Researcher: How does a nanobody grip a helical surface where greasy leucine and isoleucine side chains lie among acids, lysines and glutamines? The target is the bacterial nitrogen regulatory protein P-II.

Target: MQDIRKVEIIIDTFHVQDALDILDQVKVSGYTVIKDTSGKGDRGIYCSDLDCNFTSSYIMTVCINEKQLDLLVELITPLLKKVGGMCLVGDAKWVIH

Starting nanobody: QVQLVESGGGLVQPGGSLRLSCAASGIDIRDDLVGWYRQAPGKQRELVARSLPGGLKFYADSVKGRFTISRDNDKSTVYLQMNSLKPEDTAVYYCNIYDYDEDTGDFDESWGQGTQVTVSS

Predicted structure:
């Protein structure tokens, strides 16, 4: 098993492509997108507004390398500050076959 | 061997303009993420502008509409046009390049030595 950094991004579905463009530029090996999720956060990003017909999307990717991760965080942070959302970085083990 | 050399800094009055240049040697910047950072006395280094290979550009909120990053890939040179300068823009400005290394699967990060920009009346 290989140690990796799992990166999870929650962002307004309208802005998913902006996040994916960043992931492509920092050369992540791949990602998974789950569109049109619902939820409620402390700040109400998903469903804090009961009138919202807008959804958020969940993006998961992995970073093996620390400079790759640093660059991803540098670029995603201003996007999330502008449009709302969150980015979590966690330690994980990648099972390779 | 990669070397980055910034130039174009100096003393300027508020409202003035400067154009910073960063000459990169030993590297082809065509597919690189290039950028400018700055560090004011007593503050942490902060991103000012980033240019991606595909033409996307990112700017700090404090400089949007006033600063423009550009590049000349044929000359391996990165530029920062700074207009409507304010005293708050006083800092050492650093050129930065991330180059993807397919052999390691990570980025190589390069920095210049910096050029001083001072905005004062």
């Amino acid at each position: 098993m290989q140690d990796i950094r799992k990166v999870e991004i929650i962002i307004d579905t309208f802005h998913v492509q902006d996040a994916l463009d960043i992931l492509d530029q920092v050369k992540v090996s791949g990602y998974t997108v789950i569109k049109d999720t619902s939820g409620k956060g402390d700040r109400g990003i998903y469903c804090s507004d009961l009138d919202c017909n807008f959804t958020s999307s969940y993006i998961m990717t992995v970073c093996i390398n620390e400079k790759q991760l640093d660059l991803l965080v540098e670029l995603i942070t201003p996007l999330l500050k502008k449009v709302g959302g969150m980015c979590l970085v966690g330690d994980a083990k990648w099972v390779i076959h | 061997q990669v070397q980055l050399v910034e130039s174009g800094g100096g003393l300027v009055q508020p409202g003035g303009s400067l154009r910073l240049s960063c000459a990169a040697s030993g590297i082809d910047i065509r597919d690189d993420l290039v950028g400018w950072y700055r560090q004011a006395p007593g503050k942490q280094r902060e991103l000012v502008a980033r240019s991606l290979p595909g033409g996307l550009k990112f700017y700090a909120d404090s400089v949007k509409g006033r600063f423009t990053i550009s590049r000349d890939n044929d000359k391996s040179t990165v530029y920062l046009q700074m207009n409507s300068l304010k005293p708050e823009d006083t800092a050492v400005y650093y050129c930065n390049i991330y180059d993807y290394d397919e052999d390691t699967g990570d980025f190589d990060e390069s920095w210049g030595q910096g050029t001083q920009v001072t905005v004062s009346s």

Modeller: It has to cover the nonpolar patches while giving the nearby polar groups suitable partners. All structures and binding outcomes here are computed, with none measured. Numbering runs sequentially along each chain, without an antibody scheme.

Researcher: What does the binder mutation F107K, in CDR3, do?

Modeller: It is predicted to be severely damaging, so the starting design remains our reference. F107 rests against the target's V26, K27, Q68 and L71, whereas the lysine mutant has no reliable pose. Replacing the ring with a positive charge probably costs nonpolar contact and invites repulsion from the target's lysines.

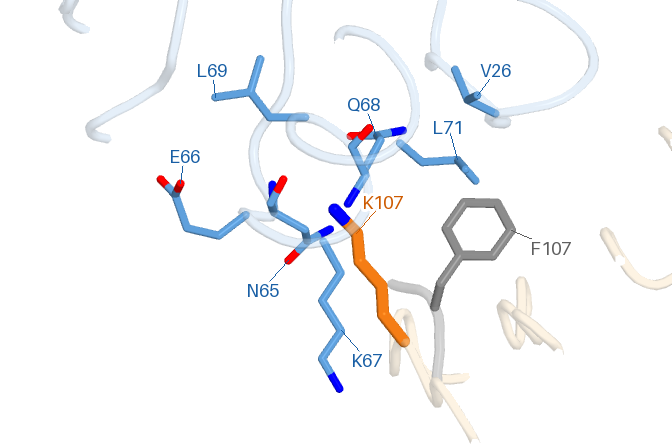
F107K is overlaid on the earlier design's pose near V26, K67, Q68 and L71, with the old side chain gray, the new one orange and target residues blue. Each close-up shows one of several predicted models, with close polar atoms joined by dashes; the description keeps to bonds found in a majority of the models.

Researcher: And R50K, in CDR2?

Modeller: That mutant is a poorer predicted binder and is dropped. R50 forms a salt bridge with the target's E74 and lies against L75. Lysine keeps the charge but has a different reach and hydrogen-bonding geometry. That may matter here, though the mutant's pose is too uncertain to tell.

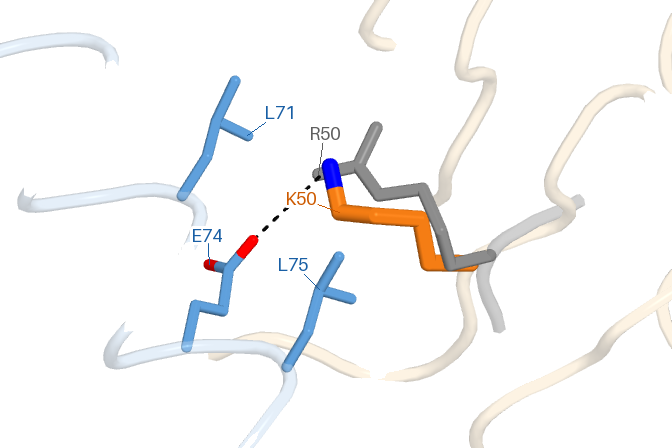
R50K is shown with target residues L71, E74 and L75.

Researcher: What about L56G, in the same loop?

Modeller: It scores level with the reference, which stays. L56 only grazes the target's D21, and glycine makes no consistent contact, so there seems to be little to lose in this pose.

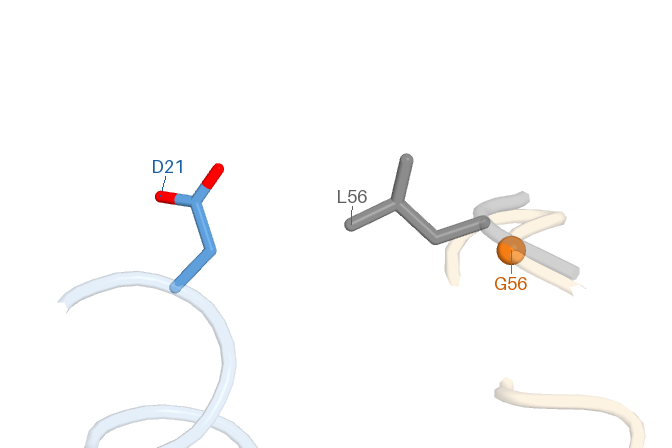
L56G is shown beside target residue D21.

Researcher: How does G54S, also in CDR2, fare?

Modeller: It is superior by the score and becomes the reference. Glycine hardly reaches the target's Q25, while serine sits against it and hydrogen-bonds to it through the binder's backbone. The small side chain may both add contact and steady the loop.

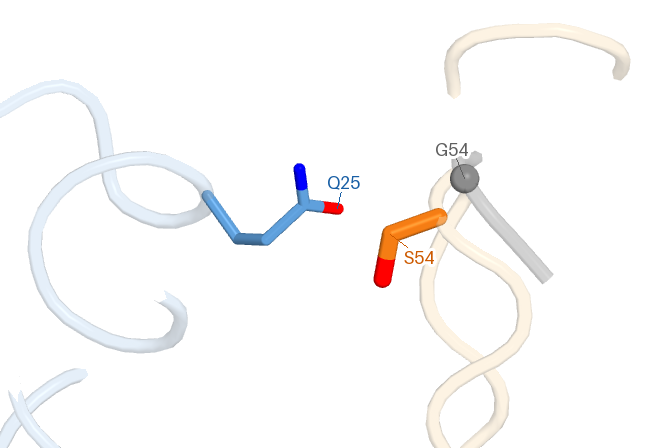
G54S is shown beside target residue Q25.

Researcher: What happens with Y100F, in CDR3?

Modeller: The mutation is predicted to be tolerated, without gain, and tyrosine stays. Either ring leans on the target's K27, suggesting that the hydroxyl adds little.

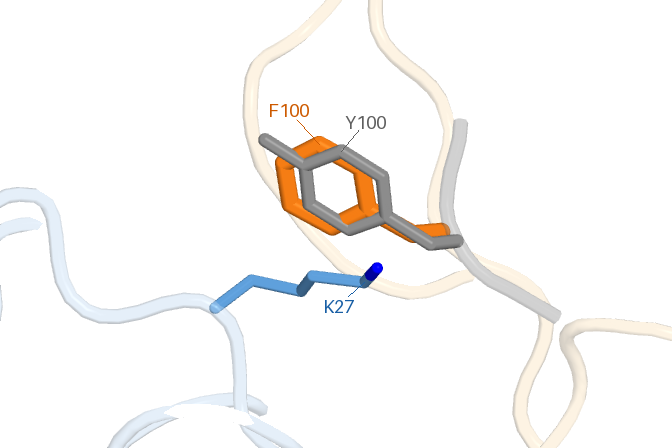
Y100F is shown beside target residue K27.

Researcher: And P53K, in CDR2?

Modeller: This mutant scores far above the reference and replaces it. Proline only brushes the target's Q25, but K53 makes a backbone hydrogen bond to it, as does the binder's D31. The binder's L33 shifts from L71 onto Q25 and L75, while framework L47 loses contact with E74, and R50 with L75.

Proline lacks a backbone NH and restricts the loop, so removing it plausibly lets CDR2 settle around Q25. The new charge is a less obvious explanation, since it lies near the target's positive K27.

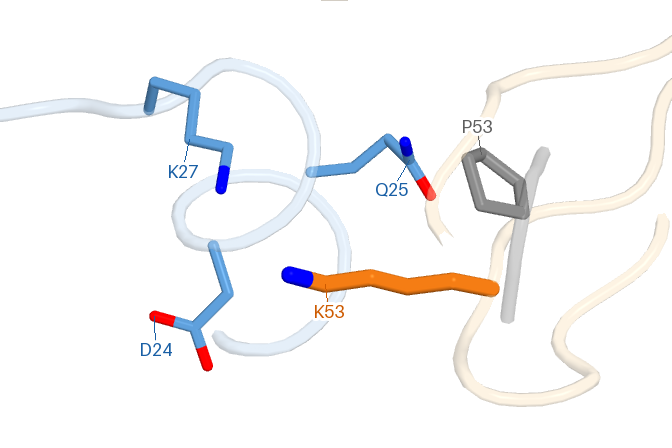
P53K is shown with target residues D24, Q25 and K27.

Researcher: What does D106N do in CDR3?

Modeller: Predicted binding is essentially unchanged, as is the reference. D106 now only skims the target's N65 and K67, and asparagine skims N65. The negative charge appears dispensable at this edge.

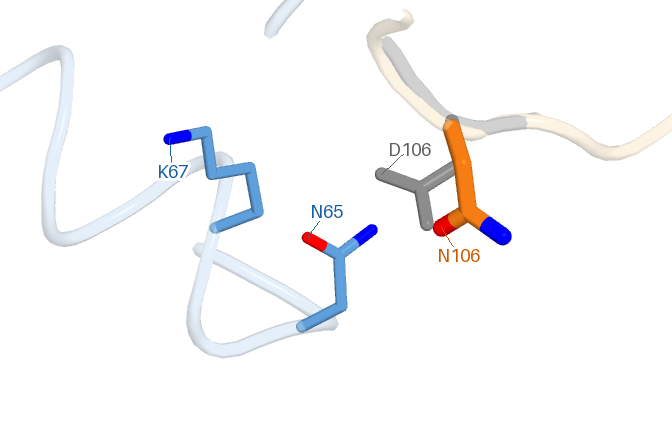
D106N is shown with target residues N65 and K67.

Researcher: How about R50T, in CDR2?

Modeller: It scores about the same, and arginine is kept. The salt bridge to the target's E74 disappears, leaving threonine in faint contact with L75. The bridge is therefore not essential in this model. Lysine was tried before the mutations at 53 and 54, which may since have eased the reliance on R50, but the contacts do not settle the difference.

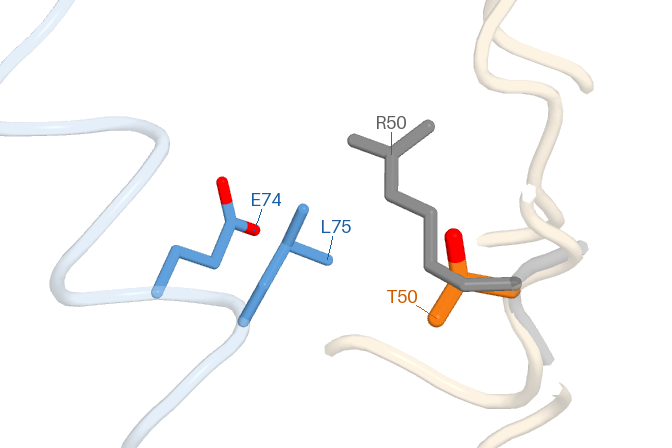
R50T is shown with target residues E74 and L75.

Researcher: And D106S, back in CDR3?

Modeller: It is neither superior nor inferior by the score, so aspartate stays. Light contact with the target's N65 and K67 becomes light contact with K67 alone. Like asparagine, serine suggests that this position contributes little here.

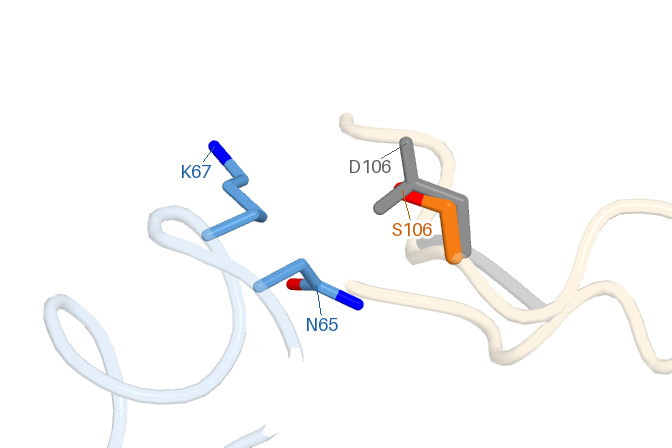
D106S is shown with target residues N65 and K67.

Researcher: What comes of combining D32P in CDR1, L52V in CDR2, and Y100D and F107R in CDR3?

Modeller: The combination is a much poorer predicted binder and is discarded. F107 covers the target's V26, K27 and L71, with a backbone hydrogen bond to K67, whereas arginine merely grazes K67. Shortening L52 to valine keeps Q25 but gives up I22 and L75. Position 32 still brushes Q25, and position 100 still meets K27.

R50 regains L75 and K53 is no longer close to K27, yet that does not compensate. Lost nonpolar contact is a likely cause, echoing F107K, though no single mutation can be blamed.

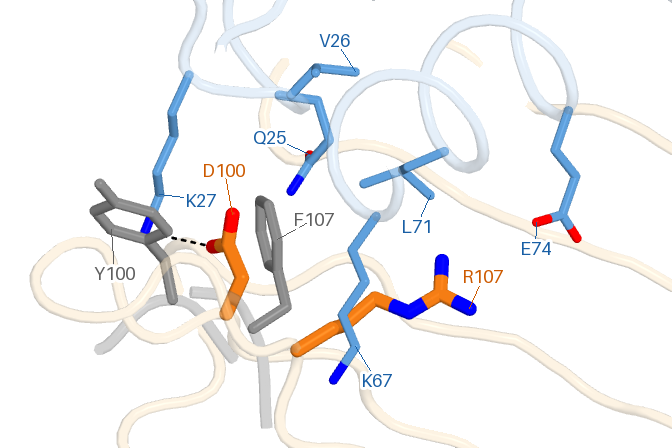
F107R and Y100D are shown with target residues including V26, K27, K67 and L71.

Researcher: What about Y98L, in CDR3?

Modeller: This mutant scores on a par with the reference and is not adopted. Leucine takes over tyrosine's contact with the target's L71, and R50 picks up L75. An aromatic ring seems unnecessary here.

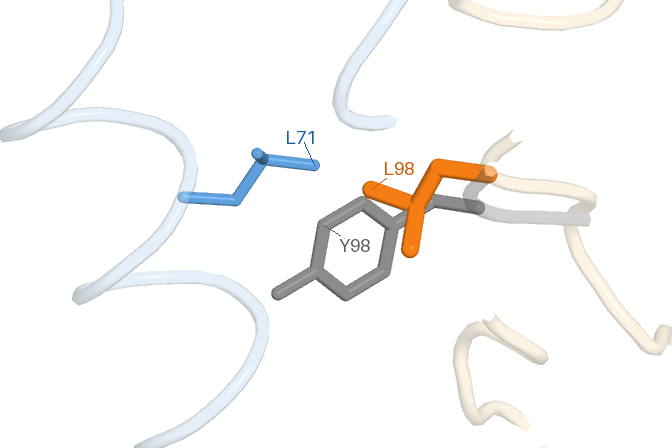
Y98L is shown beside target residue L71.

Researcher: How does L56Y, in CDR2, compare?

Modeller: It is inferior by the score, so leucine stays. In the current reference, L56 lies against the target's D18 and I22. Tyrosine keeps only D18, and the binder's F58 loses L79. Since glycine was tolerated in the earlier pose, the trouble may be excess bulk more than a need for leucine.

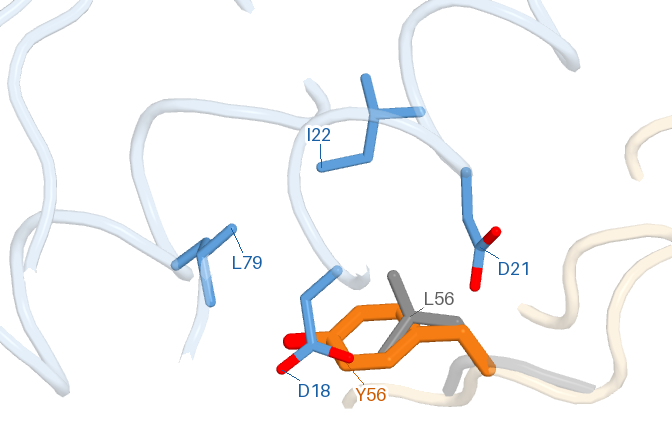
L56Y is shown with target residues D18, D21, I22 and L79.

Researcher: And D32A, in CDR1?

Modeller: It is predicted to be neutral and is not carried forward. Both side chains make only glancing contact with the target's Q25, so the acid seems to do little. R50 gains contact with L75, without evident benefit.

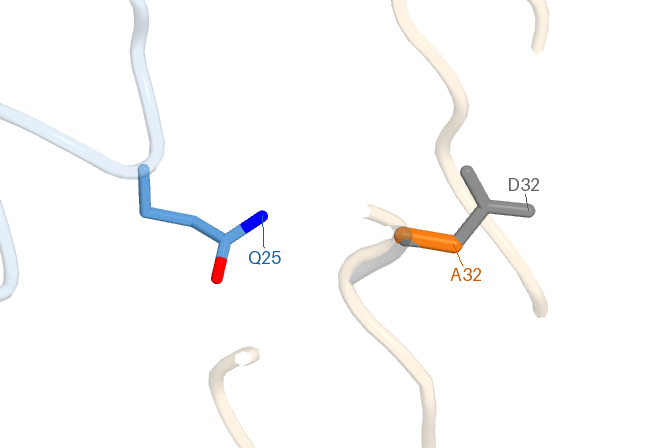
D32A is shown beside target residue Q25.

Researcher: What about D32E and L33F in CDR1, together with K53E in CDR2 and D106Y in CDR3?

Modeller: That mutant scores far below the reference, which stands. In the reference, L33 fits against the target's Q25 and L75, K53 hydrogen-bonds to Q25, and D32 and D106 are peripheral. The mutant has no dependable pose. Phenylalanine might crowd the L75 patch, or E53 might be repelled by the target's D21 and D24, but these effects cannot be separated.

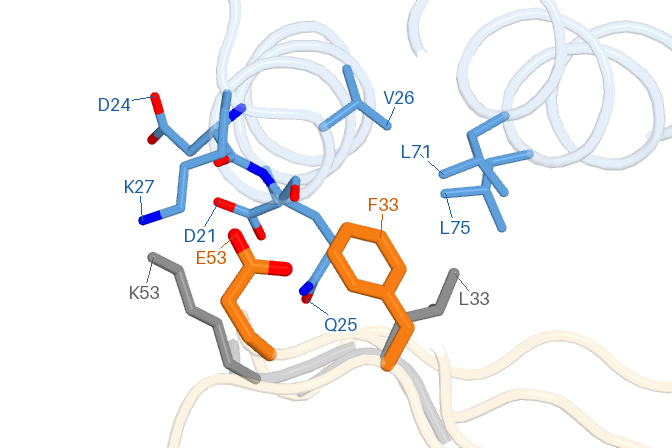
L33F and K53E are overlaid on the earlier design's pose near target residues D21, D24, Q25 and L75.

Researcher: What does Y100W do in CDR3?

Modeller: It is predicted to be tolerated but no better, so tyrosine remains. The larger ring still rests on the target's K27, and the binder's G105 gains a backbone hydrogen bond to N65. There seems to be room for a bigger ring, but no reward.

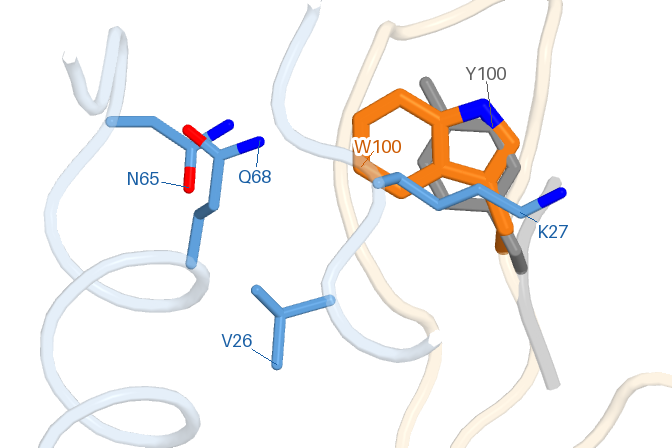
Y100W is shown with target residues V26, K27, N65 and Q68.

Researcher: And D32L in CDR1, with Y98R, D99E and F107V in CDR3?

Modeller: Together they are predicted to be advantageous, and this mutant becomes the reference. Position 98 trades contact with the target's L71 for a salt bridge to E74. D99 had no stable partner, but the longer E99 lies along K27 and pairs with its charge. V107 gives up V26, K27 and the backbone bond to K67, yet sits against K67 and L71. L32 still only brushes Q25.

Meanwhile, Y100 swaps its packing on K27 for a backbone hydrogen bond, K53 moves away from K27 and meets D24, and R50 regains L75. Better charge pairing with L71 still covered is a plausible explanation, although no mutation earns individual credit.

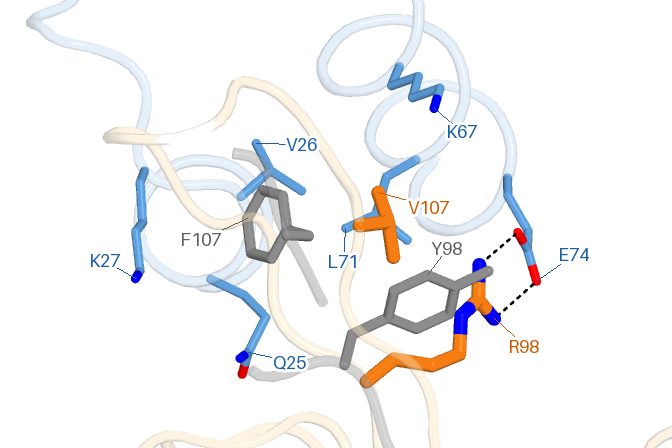
F107V and Y98R are shown with target residues including K27, K67, L71 and E74.

Researcher: How does Y100F fare in this background?

Modeller: It scores much like the reference, so tyrosine is retained. Both residues hydrogen-bond to the target's K27 through their backbone and lie against N65 and Q68, and phenylalanine also reaches I64. Again the hydroxyl looks optional.

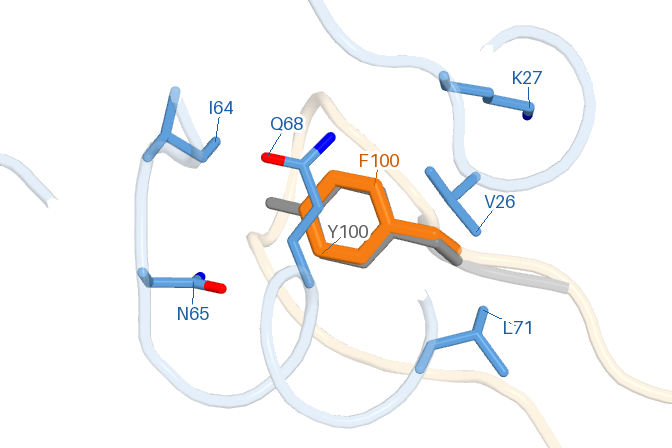
Y100F is shown with target residues including K27, I64, N65 and Q68.

Researcher: And E99D, next to it?

Modeller: It is an equivalent predicted binder, and glutamate stays. Aspartate keeps the salt bridge to the target's K27 but loses the packing against it. The shorter acid evidently suffices in this background, so the extra length of E99 is unlikely to explain the combined gain.

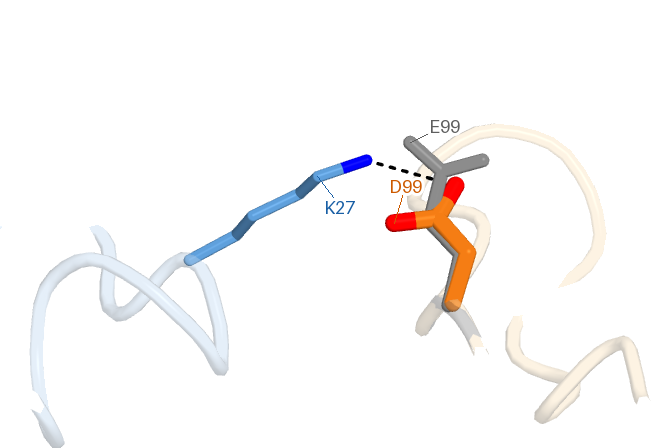
E99D is shown beside target residue K27.

Researcher: Which design comes out best overall?

Modeller: The one carrying D32L, P53K, G54S, Y98R, D99E and F107V. It is a far better predicted binder than the start, with a confidently modelled interface.

Its sequence is: QVQLVESGGGLVQPGGSLRLSCAASGIDIRDLLVGWYRQAPGKQRELVARSLKSGLKFYADSVKGRFTISRDNDKSTVYLQMNSLKPEDTAVYYCNIREYDEDTGDVDESWGQGTQVTVSS

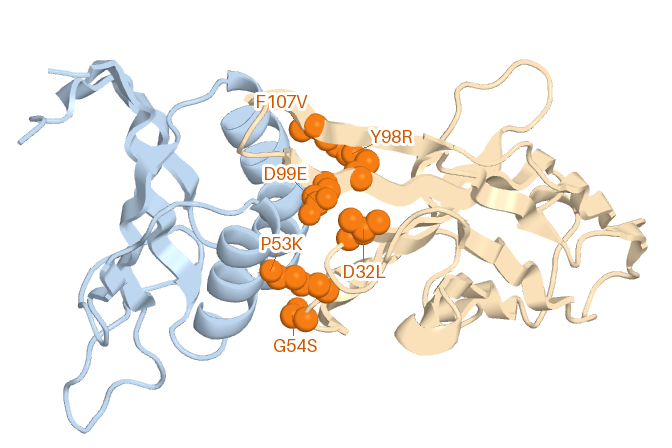
The final complex is shown with the target pale blue, the binder pale orange and the side chains that differ from the start as orange spheres.

Researcher: So what does this target want from a binder?

Modeller: The predictions favor a close fit around the target's Q25, with backbone hydrogen bonds from the binder's D31 and K53. The clearest single gains come from lysine replacing proline at 53 and from a small polar serine at 54, which ends up hydrogen-bonded to the target's D21. Nonpolar binder side chains cover the helices: L33 on L75, L52 and L56 on I22, F58 on P78 and L79, and V107 on L71.

They also favor complementary charges, with the binder's R50 and R98 facing E74, E99 and E102 facing K27, and D106 facing K67, though the charges at 50 and 106 were dispensable where tested. Position 100 accepts various aromatic rings, and 99 either acid. The predictions argue against a positive charge at 107, a bulky ring at 56 and, in the starting loop, lysine at 50. Shrinking L52, enlarging L33 and making 53 acidic also warrant caution, although each appears only within a combination predicted to be damaging.